A binder at this site on terephthalate 1,2-dioxygenase (terminal oxygenase component subunit beta 1, from Burkholderiales) has to cover hydrophobic side chains that lie among charged residues and open loop backbone. Burying the hydrocarbon is favorable, but each polar group cut off from water needs a new partner.

Target sequence: MEKLRLTPELAFRVETLLAEYVDCIDDERYAEWPAFFDDRCLYKIITRDNHRRKLPIGLMYCDNRNMLRDRITSMKSANVYEPHTYRHALSRTVLSERPDGSIGARTGYIVARIMHDGQTDLFSTGVYEDSIAEVDGRLMFKERVVVIDSTSIDALLVIPL

Starting binder, a helical protein of 80 residues: GGYKDLLKDPEEKEKGKAQLKEQFSKGDKIKPLVKLIIKNFILDERPGATKKEIQEIFEESKNAKSEEELQKLLEKYLFN

Backbone model:
């Protein structure tokens, strides 16, 4: 894996990746979602308290791209998600160089949900803790840990965040 | 992959069991989270599960009548 150095140009590329990711999810382009991740990746959703305590059990734990593809297939075929509109809002990202040569990215998020009756509520708030690497000239997630702030979580959380 | 491989490590397995025991002792607010964990576990660990299979497992979790029953159900899926 090529070691990444944090420059203004790389920072712009990272921010573009983050924007494209949430745009993909909010547009319901779920088939494109797994391609944001390296083949050997980690996608994990965990509560803030459990994450700080380094506890192993969270809401989701996918450790390769095929699991992400399988999840999208299962989600759609079993019809287990609600077709509400979702909207991400991201904070400015804090970037760092990691010892393993990847770029660390820490970004706050808020996801609003628009119900069929037009009501909008707060669906999720939290922080993305990411490890990003360059693979064949393209930035991809090696890790995306979604740290959710609340333990009062909607039973319909099956879409990617 | 996934939880089934992570929790094969004896240290992670014991840590996970202790985590669940502690979190179930904290009361009623854990039940919706546990049901969501089971649902997402099925989606991730049993690719190709039918709507009927997912519904049956979800109904089993809904029908758990005690914290102990719900904890045992979650342990069944995560550790076996």
């Amino acid at each position: 894996m090529e070691k990444l150095r944090l420059t203004p140009e790389l920072a712009f590329r990272v921010e573009t990746l983050l924007a494209e990711y949430v745009d993909c999810i909010d547009d319901e382009r779920y088939a494109e979602w797994p391609a944001f991740f390296d083949d050997r990746c980690l996608y994990k959703i965990i509560t803030r308290d459990n994450h700080r305590r380094k506890l192993p059990i969270g809401l989701m734990y996918c450790d390769n791209r095929n699991m992400l593809r399988d999840r999208i297939t299962s989600m759609k075929s079993a019809n287990v998600y609600e077709p509400h509109t979702y909207r991400h809002a991201l904070s400015r990202t804090v970037l760092s160089e990691r010892p393993d040569g990847s770029i660390g990215a820490r970004t706050g998020y808020i996801v609003a949900r628009i119900m069929h009756d037009g009501q909008t509520d707060l669906f999720s708030t939290g922080v993305y803790e990411d490890s990003i690497a360059e693979v064949d000239g393209r930035l991809m997630f090696k890790e995306r840990v979604v740290v959710i702030d609340s333990t009062s979580i909607d039973a319909l959380l099956v879409i990617p965040l | 992959g996934g939880y089934k491989d992570l929790l094969k490590d004896p240290e992670e397995k014991e840590k996970g069991k202790a985590q669940l025991k502690e979190q179930f002792s904290k009361g009623d607010k854990i039940k919706p989270l546990v049901k969501l964990i089971i649902k997402n576990f099925i989606l991730d660990e049993r690719p190709g599960a039918t709507k009927k299979e997912i519904q049956e497992i979800f109904e089993e979790s809904k029908n758990a009548k005690s914290e102990e029953e719900l904890q045992k159900l979650l342990e069944k899926y995560l550790f076996n």

All structures and binding effects described here are computed, and none is measured. Each trial makes substitutions in the parent sequence, the best binder so far, and is compared with it.

## Trial 1: positions 6, 19 and 43

With tyrosine in place of Leu6, methionine in place of Gln19 and aspartate in place of Leu43, the binder is predicted to bind far worse. No reliable pose emerges. Methionine cannot reproduce Gln19's hydrogen bond to the backbone of target Ile57, and aspartate brings charge where Leu43 meets target Val80 and Val158, so either could contribute.

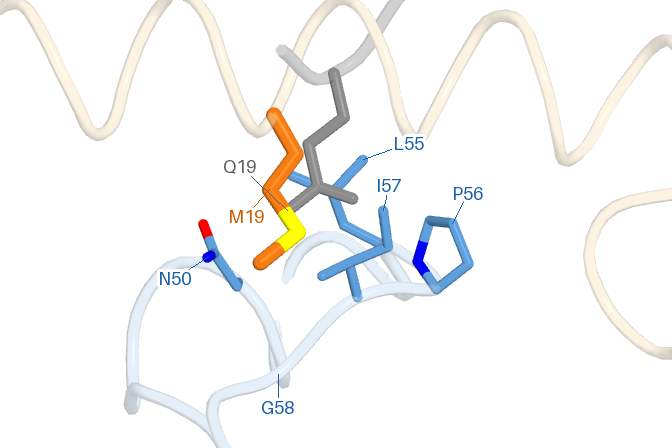
Methionine (orange) in place of Gln19 (gray), with target residues including Leu55 and Ile57 in blue. Throughout, dashed lines are the polar contacts of just the one model drawn; the text counts only contacts that most of the models share.

## Trial 2: positions 6, 20 and 51

Phenylalanine in place of Leu6, isoleucine in place of Leu20 and aspartate in place of Lys51 make predicted binding much worse. The original residues rest against target Tyr61, Ile57 and Ala78, respectively. Altered shape or charge may spoil these fits, but the modelled complex is too uncertain to tell.

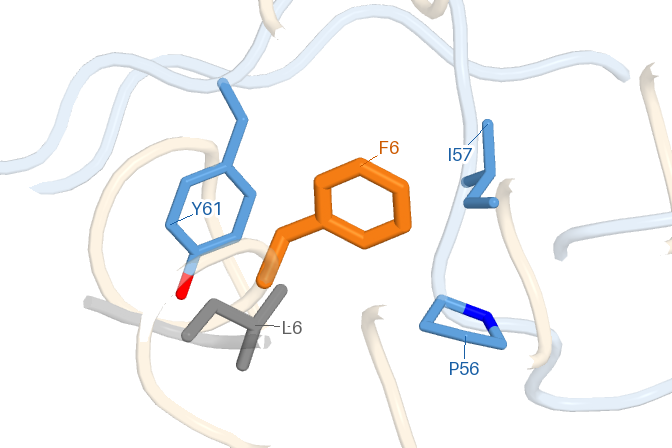
Phenylalanine in place of Leu6, overlaid on the parent's pose beside target Pro56, Ile57 and Tyr61.

## Trial 3: positions 19, 22 and 40

A variant with serine in place of Gln19, aspartate in place of Glu22 and aspartate in place of Asn40 is predicted to bind far worse, and cannot be placed with confidence. The shorter side chains at 19 and 22 may fall short of target Ile57 and Arg53. Aspartate also lacks the amide with which Asn40 hydrogen-bonds to the backbone of target Leu157.

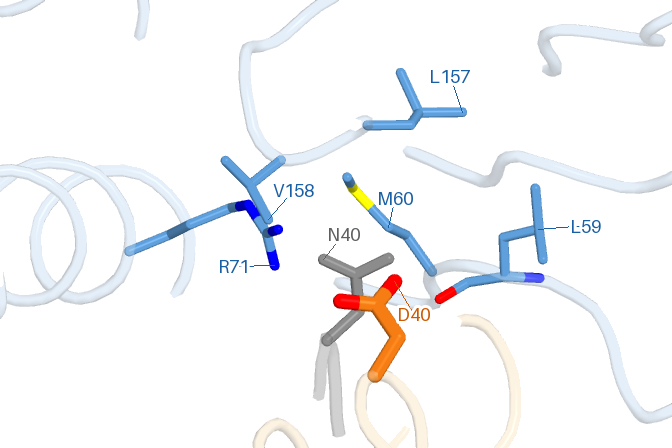
Aspartate in place of Asn40, overlaid on the parent's pose beside target Met60, Arg71 and Leu157.

## Trial 4: positions 6, 12 and 16

With methionine in place of both Leu6 and Glu12, and alanine in place of Gly16, the binder is predicted to bind better. Met6 keeps the contact with target Tyr61. In the binder's second helix, Glu12 and Gly16 only graze the target, whereas Met12 lies against its Pro56 and Ala16 against its Ile57. Fuller cover of this hydrophobic loop is a plausible cause, and alanine also favors a helix. All three substitutions enter the parent sequence.

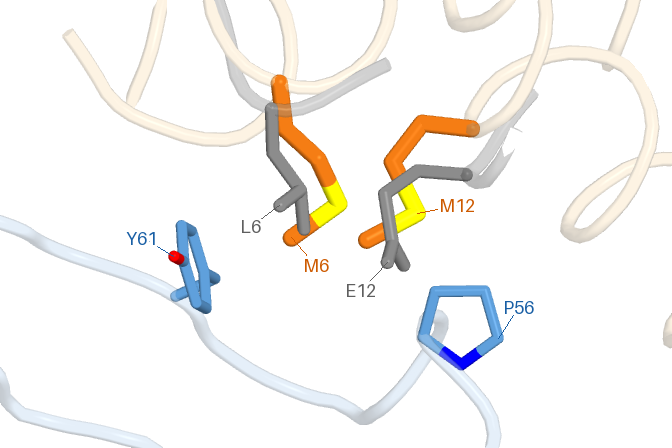
Methionine in place of Leu6 and Glu12, with target Pro56 and Tyr61.

## Trial 5: positions 23, 51 and 58

Tyrosine in place of Gln23, methionine in place of Lys51 and tryptophan in place of Phe58 give a design predicted to bind far worse. Tyr23 and Met51 preserve contacts with target Asn50 and Ala78. The cost may lie in Trp58 giving up target Val80, or in binder Asn40 fitting less closely against target Met60 and Arg71.

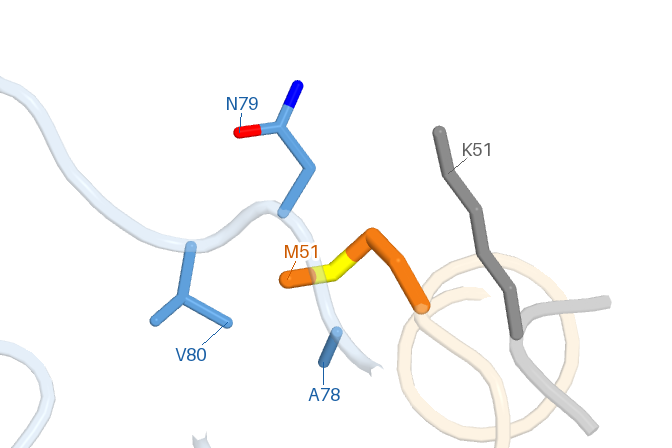
Methionine in place of Lys51 near target Ala78 and Val80, with the parent overlaid on the new pose.

## Trial 6: positions 19, 26 and 45

With methionine in place of Gln19, glycine in place of Lys26 and isoleucine in place of Glu45, predicted binding is much worse and no dependable pose is found. Removing Lys26 should ease repulsion from target Arg53, but glycine can loosen the helix, and Gln19's hydrogen-bonding amide is again missing.

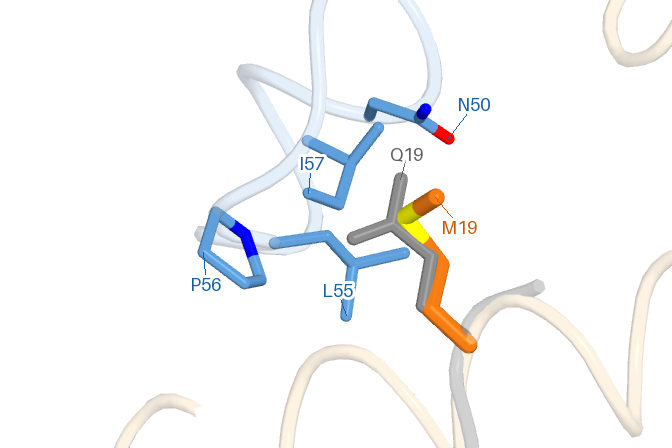
Methionine in place of Gln19, with target Asn50, Leu55, Pro56 and Ile57.

## Trial 7: positions 2, 23 and 45

The binder with serine in place of Gly2, methionine in place of Gln23 and glutamine in place of Glu45 is predicted to bind far worse. Position 2 trades its backbone hydrogen bond to target Asp63 for contact with target Met67, and Met23 loses the bond to target Asn50. These losses probably matter more than position 45, which is peripheral already.

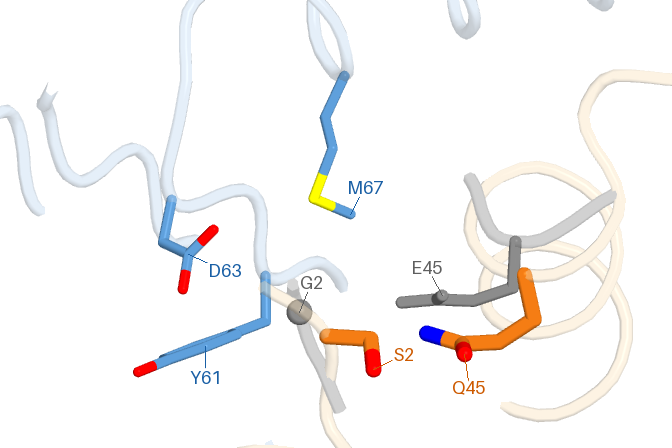
Serine in place of Gly2 and glutamine in place of Glu45, with target Tyr61, Asp63 and Met67.

## Trial 8: positions 3, 16 and 47

Threonine in place of Tyr3, glycine in place of Ala16 and alanine in place of Pro47 worsen predicted binding. Tyr3, in the first helix, spans target Ile57 and Tyr61 and hydrogen-bonds to the backbone of target Gly58, while threonine hardly reaches Tyr61. Gly16 also loosens the hold on Ile57. Since Ala47 still meets target Asp70, the other two substitutions are the likelier causes.

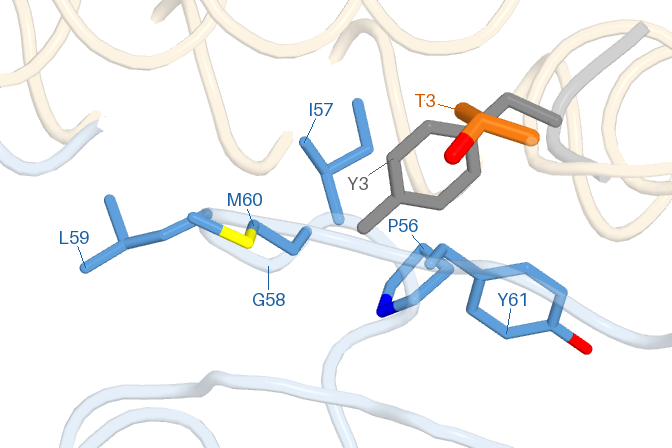
Threonine in place of Tyr3, with the target stretch from Pro56 to Tyr61.

## Trial 9: positions 2, 10 and 46

Given serine in place of Gly2, valine in place of Pro10 and lysine in place of Arg46, the binder is predicted to bind much worse. Ser2 exchanges the bond to target Asp63 for one to the backbone of target Tyr61, while positions 10 and 46 remain marginal. The contacts do not explain so large a drop; glycine and proline may matter for backbone shape.

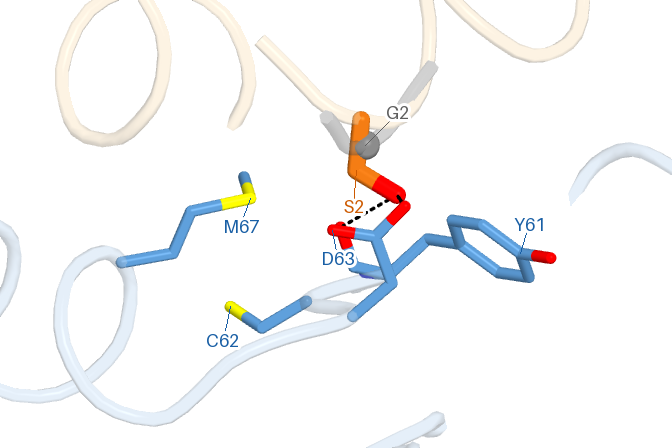
Serine in place of Gly2, with target Tyr61, Asp63 and Met67.

## Trial 10: positions 2, 19 and 33

Leucine in place of Gly2, tryptophan in place of Gln19 and arginine in place of Leu33 leave predicted binding far worse, with no trustworthy pose. Tryptophan may be too bulky beside target Leu55 and Ile57, and arginine puts a charge where Leu33 covers target Leu59.

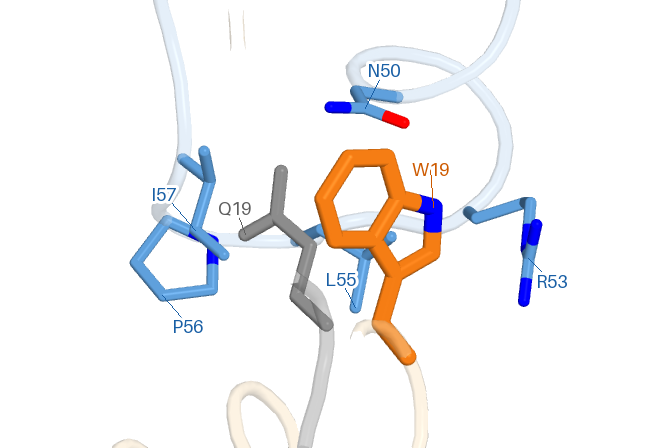
Tryptophan in place of Gln19, with target Arg53, Leu55 and Ile57.

## Trial 11: positions 23, 43 and 58

With methionine in place of Gln23, phenylalanine in place of Leu43 and tyrosine in place of Phe58, the design is predicted to bind worse. Phe43 keeps most of leucine's neighbors, but neither it nor Tyr58 holds target Val80. The hydrogen bond to target Asn50 also disappears, and either loss could contribute.

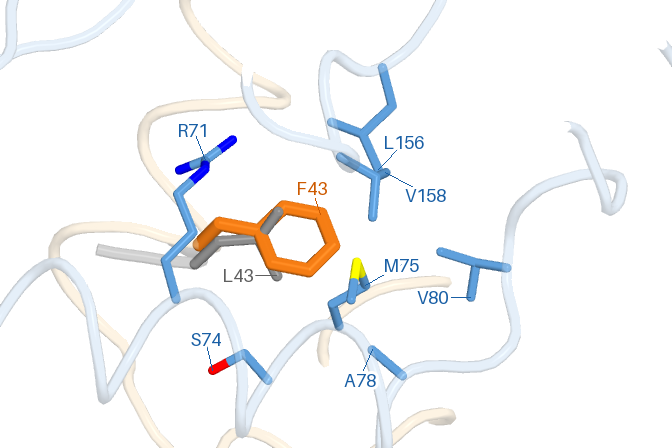
Phenylalanine in place of Leu43, with target Arg71, Ser74, Val80 and Val158.

## Trial 12: positions 26, 43 and 44

Glutamate in place of Lys26, threonine in place of Leu43 and glutamine in place of Asp44 yield a variant predicted to bind worse. Thr43 no longer reaches target Val80 or Val158, and Gln44 swaps a salt bridge with target Arg71 for a bond to the backbone of target Tyr61. These changes appear to outweigh any relief of repulsion near target Arg53.

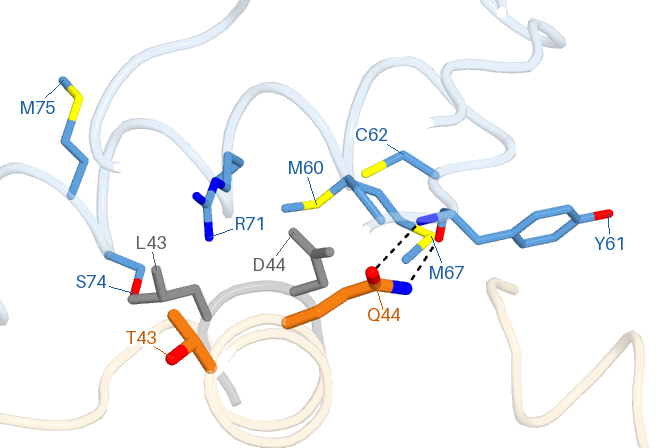
Glutamine in place of Asp44 and threonine in place of Leu43, with target Tyr61, Met67 and Arg71.

## Trial 13: positions 39, 40 and 43

When the third helix carries methionine in place of Lys39, lysine in place of Asn40 and isoleucine in place of Leu43, predicted binding is worse. Lys40 loses asparagine's hydrogen bonds to target Arg71 and Leu157, and Ile43 merely brushes Arg71. Position 39 has little contact either way, so the other two probably account for the decline.

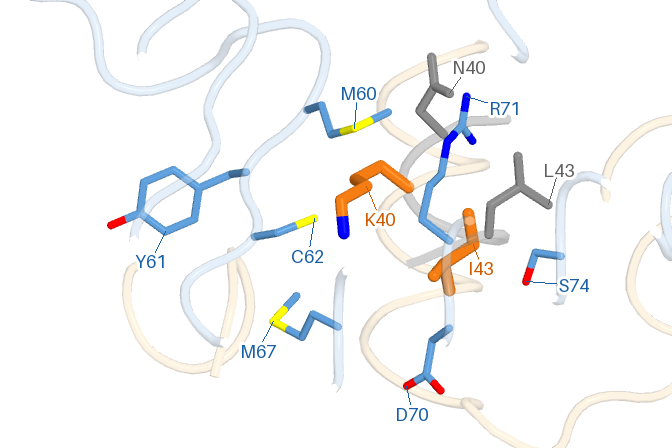
Lysine in place of Asn40 and isoleucine in place of Leu43, with target Met60, Arg71 and Ser74.

## Trial 14: positions 37, 40 and 45

A binder with threonine in place of Ile37, phenylalanine in place of Asn40 and alanine in place of Glu45 is predicted to bind worse. The pose moves, and Phe40 takes over target Arg71, Ser74 and Val158 from binder Leu43, while Thr37 loses target Ile57. The ring seems largely to displace existing contacts.

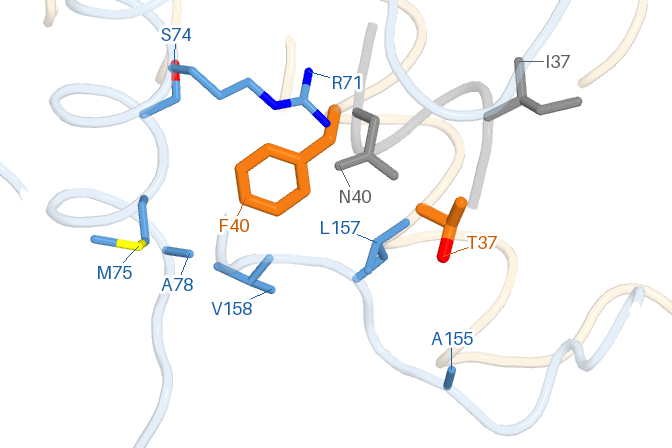
Phenylalanine in place of Asn40 and threonine in place of Ile37, with target Arg71, Ala155 and Val158.

## Trial 15: positions 31, 34 and 67

With arginine in place of Lys31 and aspartate in place of both Val34 and Glu67, the binder is predicted to bind far better. None of the old residues contacts the target steadily, and of the new ones only Arg31, in a loop, grazes target Asp49. The binder repositions, bringing its Met6 onto target Pro56 and its Leu33 onto target Thr47, and parting its Lys26 from target Arg53. However, binder Gln23 loses its hydrogen bond and binder Asp5 nears the like charge of target Asp63. The benefit is probably indirect and cannot be assigned to one substitution. All three are kept.

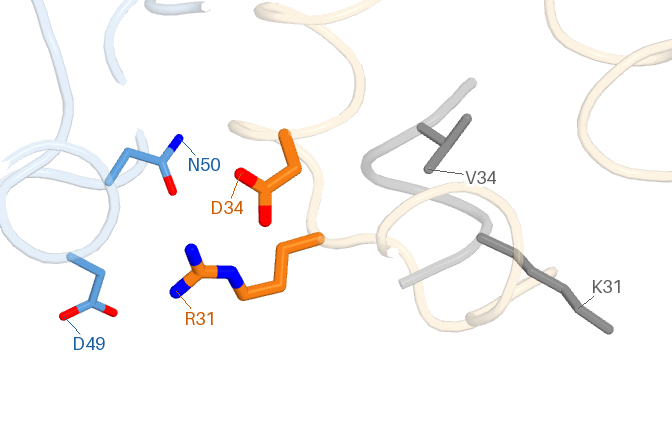
Arginine in place of Lys31 and aspartate in place of Val34, with target Asp49 and Asn50 and the parent overlaid on the new pose.

## What the predictions favor

The best design combines the substitutions of trials 4 and 15. It has a confidently modelled interface and is predicted to bind far better than the starting binder.

Its sequence: GGYKDMLKDPEMKEKAKAQLKEQFSKGDKIRPLDKLIIKNFILDERPGATKKEIQEIFEESKNAKSDEELQKLLEKYLFN

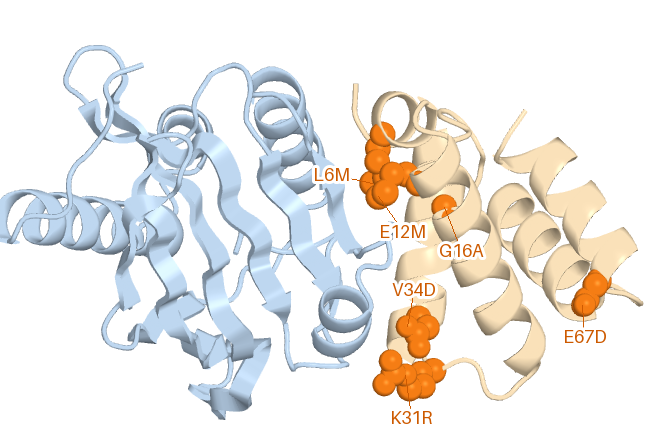
The final complex, with the target pale blue, the binder pale orange and side chains that differ from the start as orange spheres.

The predictions favor hydrophobic cover of the target from Leu55 to Tyr61. Binder Met6 and Met12 cover target Pro56; binder Tyr3, Ala16, Leu20, Ile37 and Phe41 surround target Ile57; and binder Leu33 and Leu36 sit on target Leu59. The backbone of this stretch takes polar partners: binder Gln19, Tyr3 and Asn40 hydrogen-bond to target Ile57, Gly58 and Leu59, respectively. At the edges, binder Gly2 bonds to target Asp63 and binder Glu22 pairs with target Arg53.

Because substitutions come in groups, rules for single positions remain inferences. The predictions disfavor every tested replacement of binder Gly2, Tyr3, Gln19 and Asn40, and also of Gln23 and Leu43, although those two are not among the final design's main contacts. On balance they favor adding modest nonpolar side chains around the target loop and exploring positions just outside the interface, while avoiding charge on hydrophobic contacts or the loss of hydrogen bonds to the target backbone.